# Design review of a nanobody against TdcF

The target was the bacterial protein TdcF: MSIKRYGTPTKPGALPFSKAAGADGWLFVSGQVPRDADGEIVTGNITVQARVTLENLKKVLESAGYSLEDVVRVNVFLDDPRDFAGFNKVYAQFFTAEHAPARVCVQAMMMSDLRVEVDCVAYKKD

The starting nanobody, numbered sequentially along its chain, was: QVQLQESGGGLVQAGGSLRLSCAASGSTSNFYEMGWYRQAPGKQRELVAAIFSSGRTFYANSVKGRFTISRDNAANTVYLQMNSLKPEDTAVYYCNVILFLSFYDSREYWGQGTQVTVSS

Backbone model:
């Protein structure tokens, strides 16, 4: 079985990572941040940034033929742990208790000036 | 029951200055984040500036270098100093706060808004 890659870099000198890569029904999605369609960070509180980030995660999954219900694992990185409750209110609008993935949520200093980054692993029998 | 009282809006000529204030009452608990959003007619509400209890600040690119956010923790009050005002800054400005009660309980509150009008 070969590895399928989504959103692979095309320019010389671009950093060597794809938006997602997978094999054998597994999909590994790169960290999503609160960027809009123009690639700019959407400023706002955790409610704003979590929504944009989780919508971006959903879009990457869908571009590869997966849905949020296929998600097995979520990694959540918060710039400030006091955003935990606010993040969870938005998160619950995307992931239901019935299909809840395994999750970790930790504080981390991220590479850009933003409040949240999320990645995931999905599985779909195929 | 947090209540927010905004003040300082009004009409000003382009190039002028205004200072917005927002006083929070009804709770003595920790205000983790305080900030200002604005909404012009026909547009979505957008962040202008935010300040955390740590003193860390965020600014929209359109106001960076012209606006300064500050807070008085003893008074539970957030300020927005707006200098070099432009007609594009015309909007209703809303105060927003996040009350941190615990890692499992935080609450968001909004003010009623104050009009800022910048004439050319």
């Amino acid at each position: 079985m070969s590895i399928k890659r989504y959103g692979t870099p095309t320019k010389p000198g671009a950093l060597p990572f794809s938006k997602a890569a997978g094999a054998d029904g597994w999909l590994f999605v790169s960290g999503q941040v609160p960027r809009d369609a123009d690639g700019e960070i959407v400023t706002g509180n955790i409610t704003v940034q979590a929504r944009v980030t989780l919508e971006n995660l959903k879009k990457v999954l869908e571009s590869a033929g997966y849905s949020l219900e296929d998600v097995v694992r979520v990694n959540v990185f918060l710039d400030d742990p006091r955003d935990f409750a606010g993040f969870n209110k938005v998160y619950a609008q995307f992931f239901t208790a019935e299909h809840a993935p395994a999750r970790v949520c930790v504080q981390a200093m991220m590479m850009s000036d933003l409040r949240v980054e999320v990645d995931c692993v999905a599985y779909k029998k195929d | 029951q947090v209540q927010l009282q905004e003040s300082g809006g009004g009409l000003v000529q382009a190039g002028g200055s205004l200072r917005l204030s927002c006083a929070a009452s009804g709770s003595t608990s920790n205000f983790y984040e305080m900030g200002w959003y604005r909404q012009a007619p026909g547009k979505q509400r957008e962040l202008v500036a935010a300040i955390f209890s740590s003193g860390r600040t965020f600014y929209a690119n359109s106001v960076k270098g012209r606006f300064t956010i500050s807070r008085d923790n003893a008074a539970n009050t957030v300020y927005l100093q707006m200098n070099s005002l432009k007609p594009e800054d015309t909007a209703v400005y809303y105060c927003n706060v996040i009350l941190f009660l615990s890692f499992y309980d935080s609450r968001e509150y909004w003010g009623q808004g104050t009009q800022v009008t910048v004439s050319s």

Every structure and binding outcome here was computed rather than measured.

## CDR3 and the helix around target Arg82

The first mutant changed binder Phe103 to Asn and Asp105 to Ser. Phe103 had rested against target Pro81 and Arg82 and shared a backbone hydrogen bond with Ala85, which Asp105 only grazed. The swaps made predicted binding far weaker. No reliable pose emerged, possibly because small, polar Asn could not replace the ring's packing.

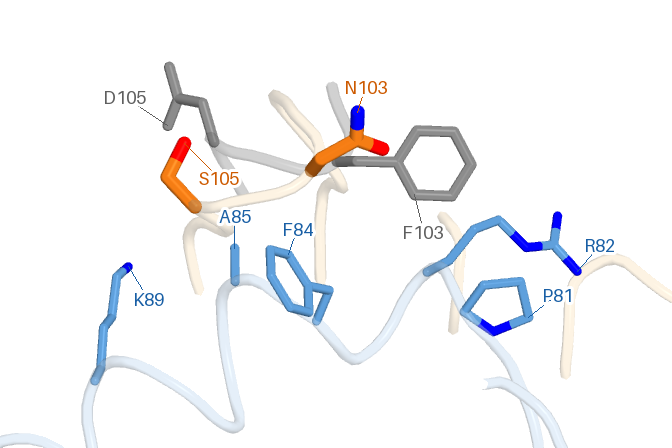
Phe103 to Asn and Asp105 to Ser are overlaid on the earlier pose near target Pro81, Arg82 and Ala85, with old side chains gray, new ones orange and target residues blue. The close-ups each come from a single predicted structure, whose polar contacts are dashed; the text follows the consensus of the predictions, so the two can differ.

Next came Ser53 to Asp and Phe100 to Leu. Ser53 had hydrogen-bonded to target Arg82, and Phe100 had leaned on it. Basically, the pair pushed predicted binding upward, giving the best design so far. Asp53 formed a salt bridge with Arg82, a plausible source of the gain, while Leu100 kept the packing. Binder Tyr32 gained a hydrogen bond to target Asp80, and Ile98 settled against target Asn45. Phe103 traded its Arg82 packing and Ala85 bond for contact with target Phe84.

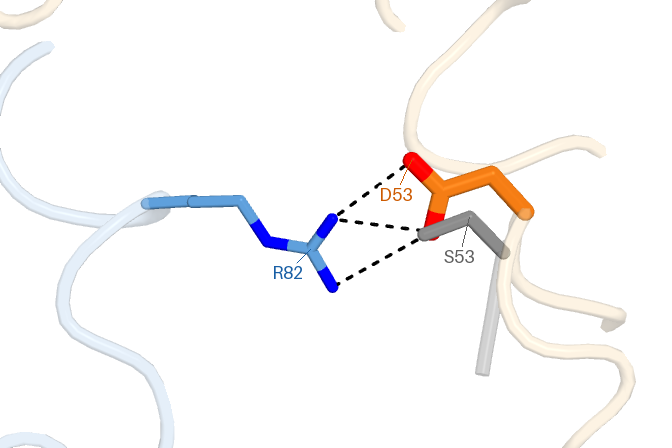
Ser53 to Asp is shown beside target Arg82.

Asp53 to Ser and Leu100 to Arg then replaced that salt bridge and packing at target Arg82. Far weaker binding was computed for this mutant, which could not be placed reliably. Ser53 had been tolerated at the start, so repulsion between the two arginines seemed the likelier cause.

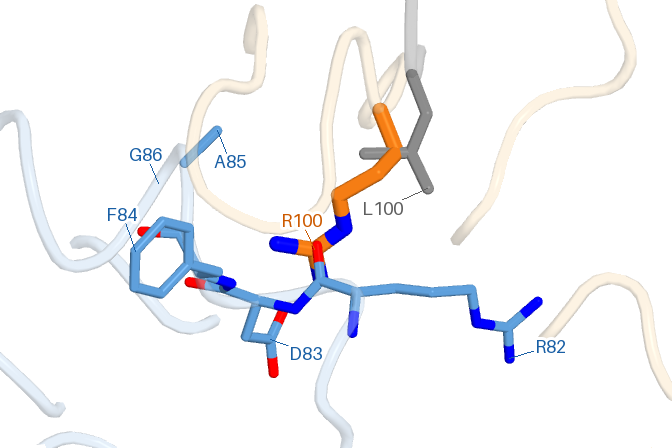
Leu100 to Arg is overlaid on the earlier pose near target Arg82 and Asp83.

Asp105 to Trp and Arg107 to Trp altered a residue that brushed target Ala85 and Lys89 and another whose positive charge lay near that lysine. The swaps made modelled binding far weaker, leaving no dependable pose. Two bulky rings may have disturbed the loop, outweighing any relief from repulsion.

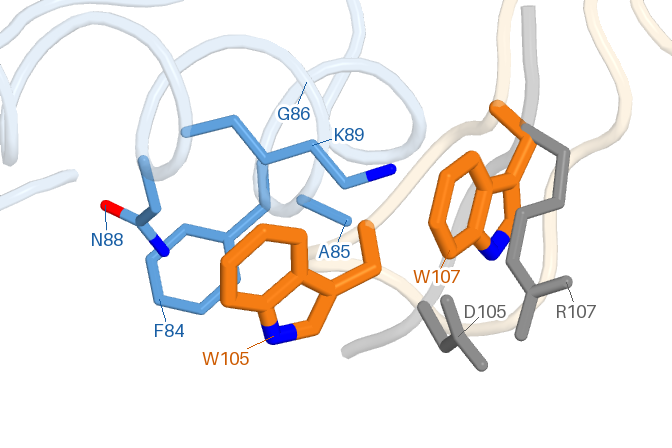
Asp105 to Trp and Arg107 to Trp are overlaid on the earlier pose near target Ala85 and Lys89.

## Hydrogen bonds at target Asn45, Asp80 and Asp83

Leu100 to Ile came with Glu108 to Asp. Leu100 had lain against target Arg82, and Glu108 had hydrogen-bonded to target Asn45 and Thr47. These conservative swaps pushed predicted binding sharply downward, and the pose became uncertain. Asp may have been too short to reach, or Ile's branch near the backbone may have fitted poorly.

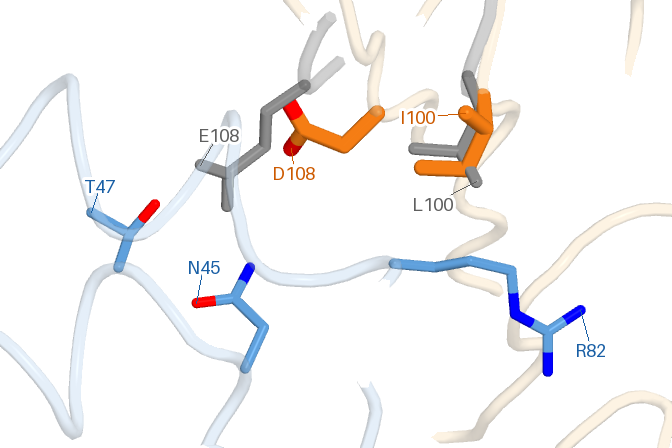
Glu108 to Asp and Leu100 to Ile appear with target Asn45, Thr47 and Arg82.

Tyr32 to Met and Ile98 to Leu followed. Tyr32 had nestled against target Asp80, Arg82 and Asp83, hydrogen-bonding to both aspartates, while Ile98 had touched target Asn45. The computed result was much weaker binding, without a trustworthy pose. Met lacks Tyr's ring and hydroxyl, a likely cost, though Leu98 may have contributed.

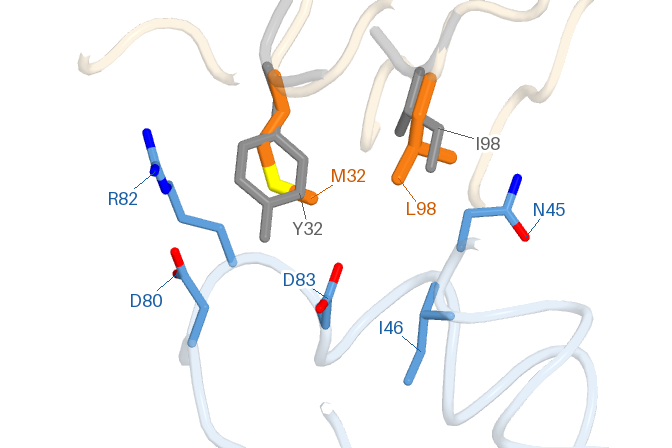
Tyr32 to Met and Ile98 to Leu are overlaid on the earlier pose near target Asn45, Asp80 and Asp83.

## CDR2 near target Arg115 and CDR3 near target Lys89

Phe52 to Leu and Ser54 to Thr involved a ring that skimmed target Arg115 and a serine with no steady contact. The swaps made predicted binding stronger, and both were carried forward. Leu52 lightly touched target Asp80 and Arg82, and Thr54 grazed Arg82. Such faint contacts did not explain the gain.

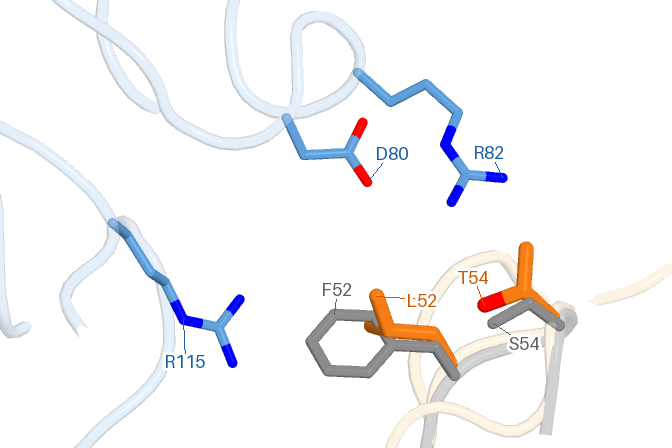
Phe52 to Leu and Ser54 to Thr appear with target Asp80, Arg82 and Arg115.

Another mutant combined Phe103 to Ile with Ser106 to Gly. Phe103 had pressed against target Pro81 and Phe84, and Ser106 had made a backbone hydrogen bond with target Lys89. Basically, this pushed expected binding downward. Ile103 only brushed the helix and Gly106 lost the bond. Ile98's packing on target Asn45 and Glu108's bond to target Thr47 also disappeared. A smaller side chain and a more flexible backbone probably loosened CDR3.

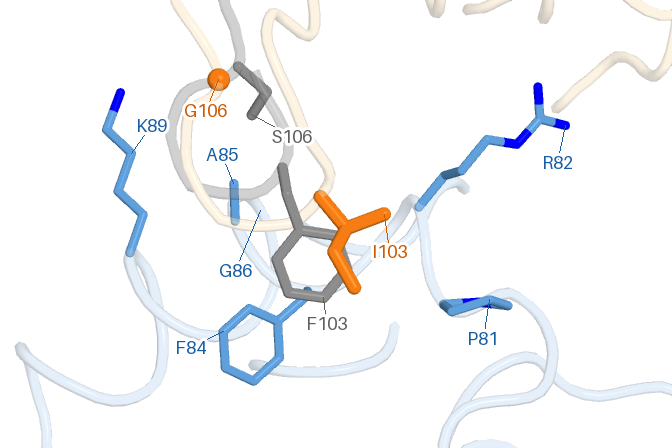
Phe103 to Ile and Ser106 to Gly appear with target Pro81, Phe84, Ala85 and Lys89.

Phe58 to Trp and Ile98 to Thr changed residues resting on target Arg115 and Asn45, respectively. Tighter binding was computed, making this the best design so far. Trp58 stayed against Arg115 and added a hydrogen bond to target Asp113, while Thr98 had no steady contact. Trp's ring NH, a donor that Phe lacks, plausibly outweighed the lost packing.

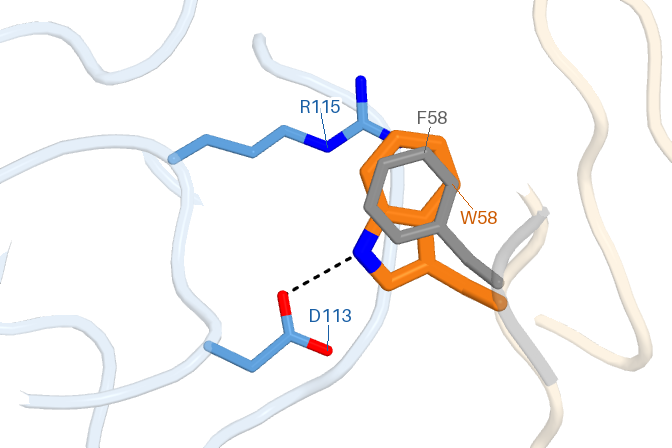
Phe58 to Trp is shown beside target Asp113 and Arg115.

Tyr59 to Trp was paired with Ser106 to Thr. Tyr59 had no lasting target contact, whereas Ser106 had its backbone bond with target Lys89. The pair made predicted binding weaker. Trp59 grazed target Thr43, Thr106 kept the bond and packed against target Ala85, and binder Arg107 no longer lay near Lys89. These seemingly helpful changes left the decline unexplained.

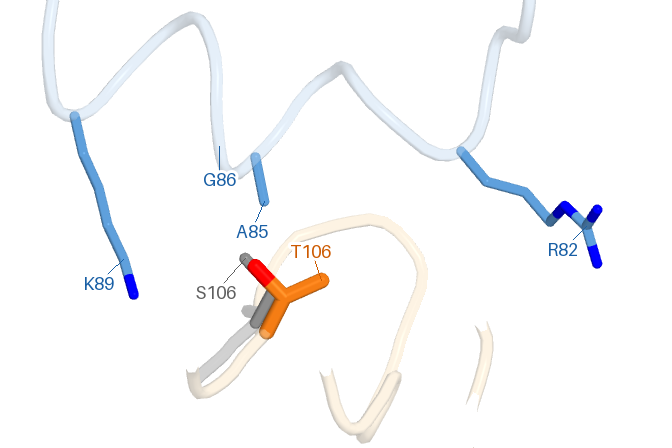
Ser106 to Thr is shown beside target Ala85 and Lys89.

Trp58 to Phe and Leu100 to Glu came next. Trp58 had engaged target Asp113 and Arg115, and Leu100 had met target Arg82. The swaps pushed modelled binding downward. Both new residues kept the packing, but Phe58 lost the Asp113 hydrogen bond and Glu100 formed no salt bridge. The lost bond, an unpaired charge or both could have been responsible.

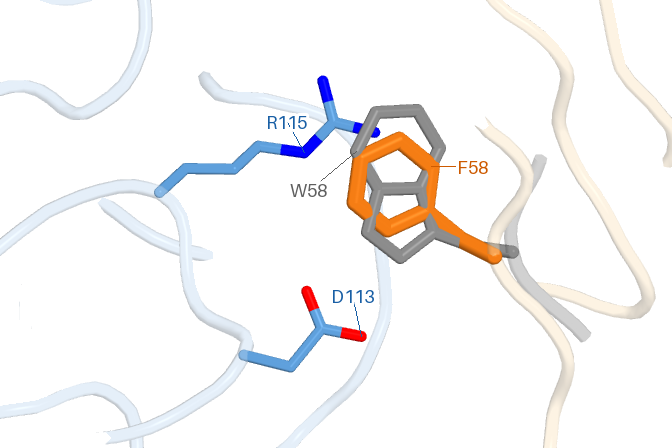
Trp58 to Phe is shown beside target Asp113 and Arg115.

## CDR1 and CDR3 around target Asp83 and Phe84

Glu33 to Arg accompanied Asp105 to Glu. Glu33 had formed a salt bridge with target Arg115 while lying near the like-charged Asp83, and Asp105 had skimmed target Ala85. The computation gave far weaker binding and no credible pose. Reversing the charge probably turned attraction to Arg115 into repulsion, although that swap was not tested alone.

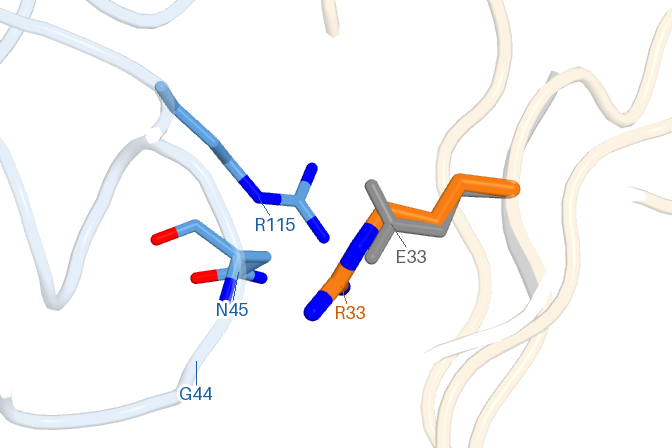
Glu33 to Arg is overlaid on the earlier pose near target Gly44, Asn45 and Arg115.

Asn96 to Asp and Tyr104 to Lys replaced a hydrogen-bond partner of target Asn45 and a ring lying against target Phe84. They made predicted binding far weaker. Asp96 kept the bond, but Lys104 scarcely reached target Phe84 and Ala85. Lost aromatic packing was a likely cause, perhaps compounded by the new charge on Asp96.

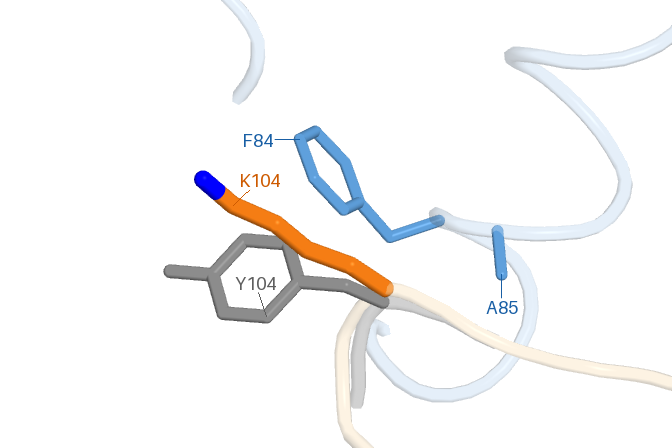
Tyr104 to Lys is shown beside target Phe84 and Ala85.

Tyr32 to His and Glu108 to Thr changed the residue bonded to target Asp80 and Asp83 and the one bonded to target Asn45 and Thr47. Basically, they pushed predicted binding steeply downward. His32 retained the Arg82 packing and Asp83 bond but lost Asp80, and Thr108 had no steady contact. Binder Asn96 also lost its bond to Asn45, and Phe103 its packing on target Pro81. The shorter side chains apparently could not span the same gaps.

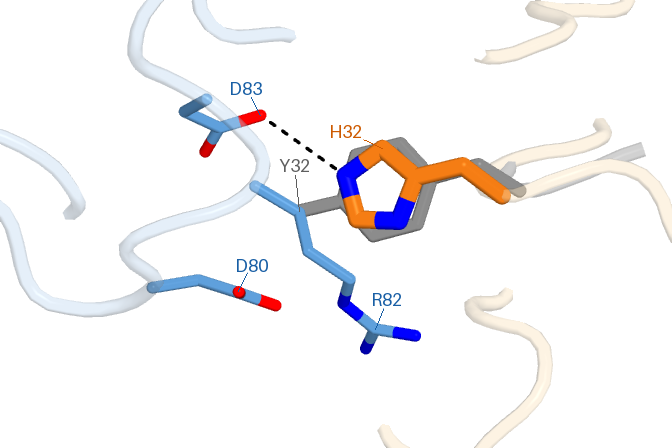
Tyr32 to His is shown beside target Asp80, Arg82 and Asp83.

Thr54 to Val and Phe103 to Tyr altered a light touch on target Arg82 and the packing against target Pro81 and Phe84. Far weaker binding was computed, with no reliable pose. The added hydroxyl may have suited that nonpolar patch poorly, though losing Thr54's hydroxyl could also have mattered.

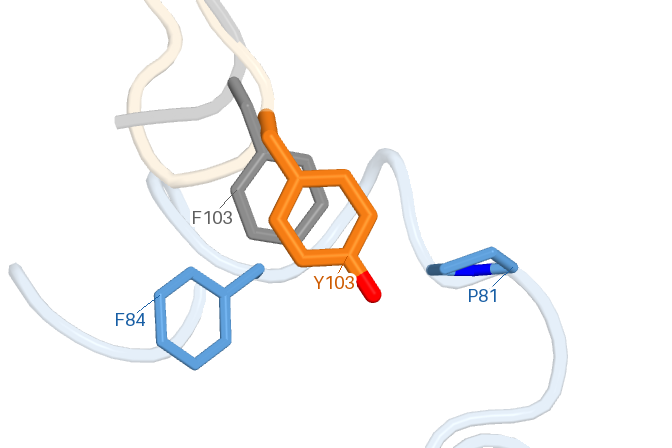
Phe103 to Tyr is overlaid on the earlier pose near target Pro81 and Phe84.

## The whole interface

The best design overall carried Phe52 to Leu, Ser53 to Asp, Ser54 to Thr, Phe58 to Trp, Ile98 to Thr and Phe100 to Leu. It was predicted to bind far better than the start, with a confidently modelled interface.

Its sequence was: QVQLQESGGGLVQAGGSLRLSCAASGSTSNFYEMGWYRQAPGKQRELVAAILDTGRTWYANSVKGRFTISRDNAANTVYLQMNSLKPEDTAVYYCNVTLLLSFYDSREYWGQGTQVTVSS

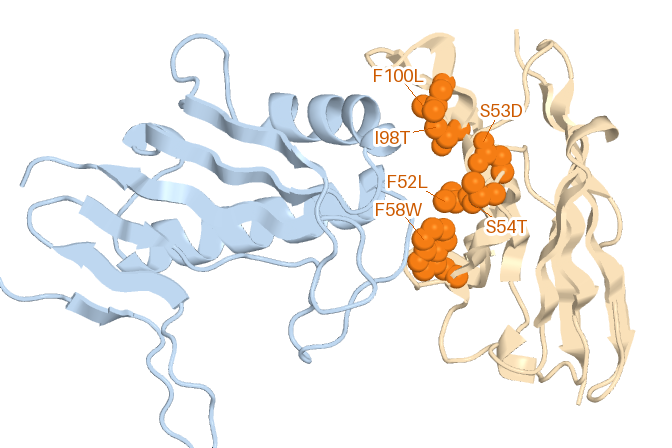
The final complex shows the target in pale blue, the binder in pale orange and the changed side chains as orange spheres.

The predictions favored complementary charges: binder Asp53 facing target Arg82, Glu33 facing target Arg115, and Arg56 facing target Asp79 and Asp113. They favored hydrogen-bonding rings at binder Tyr32 and Trp58, aromatic packing from Phe103 and Tyr104 around target Phe84, and Leu100 against target Arg82. Binder Tyr37, Asn96 and the long Glu108 supplied hydrogen bonds to target Asn45, while Leu47 covered target Thr43 and Gly44.

Because swaps came in pairs, individual contributions remained inferences. With that caution, the predictions argued against arginine at binder positions 33 and 100, shorter side chains at 32 and 108, paired bulky rings at 105 and 107, and replacing Phe103 or Tyr104.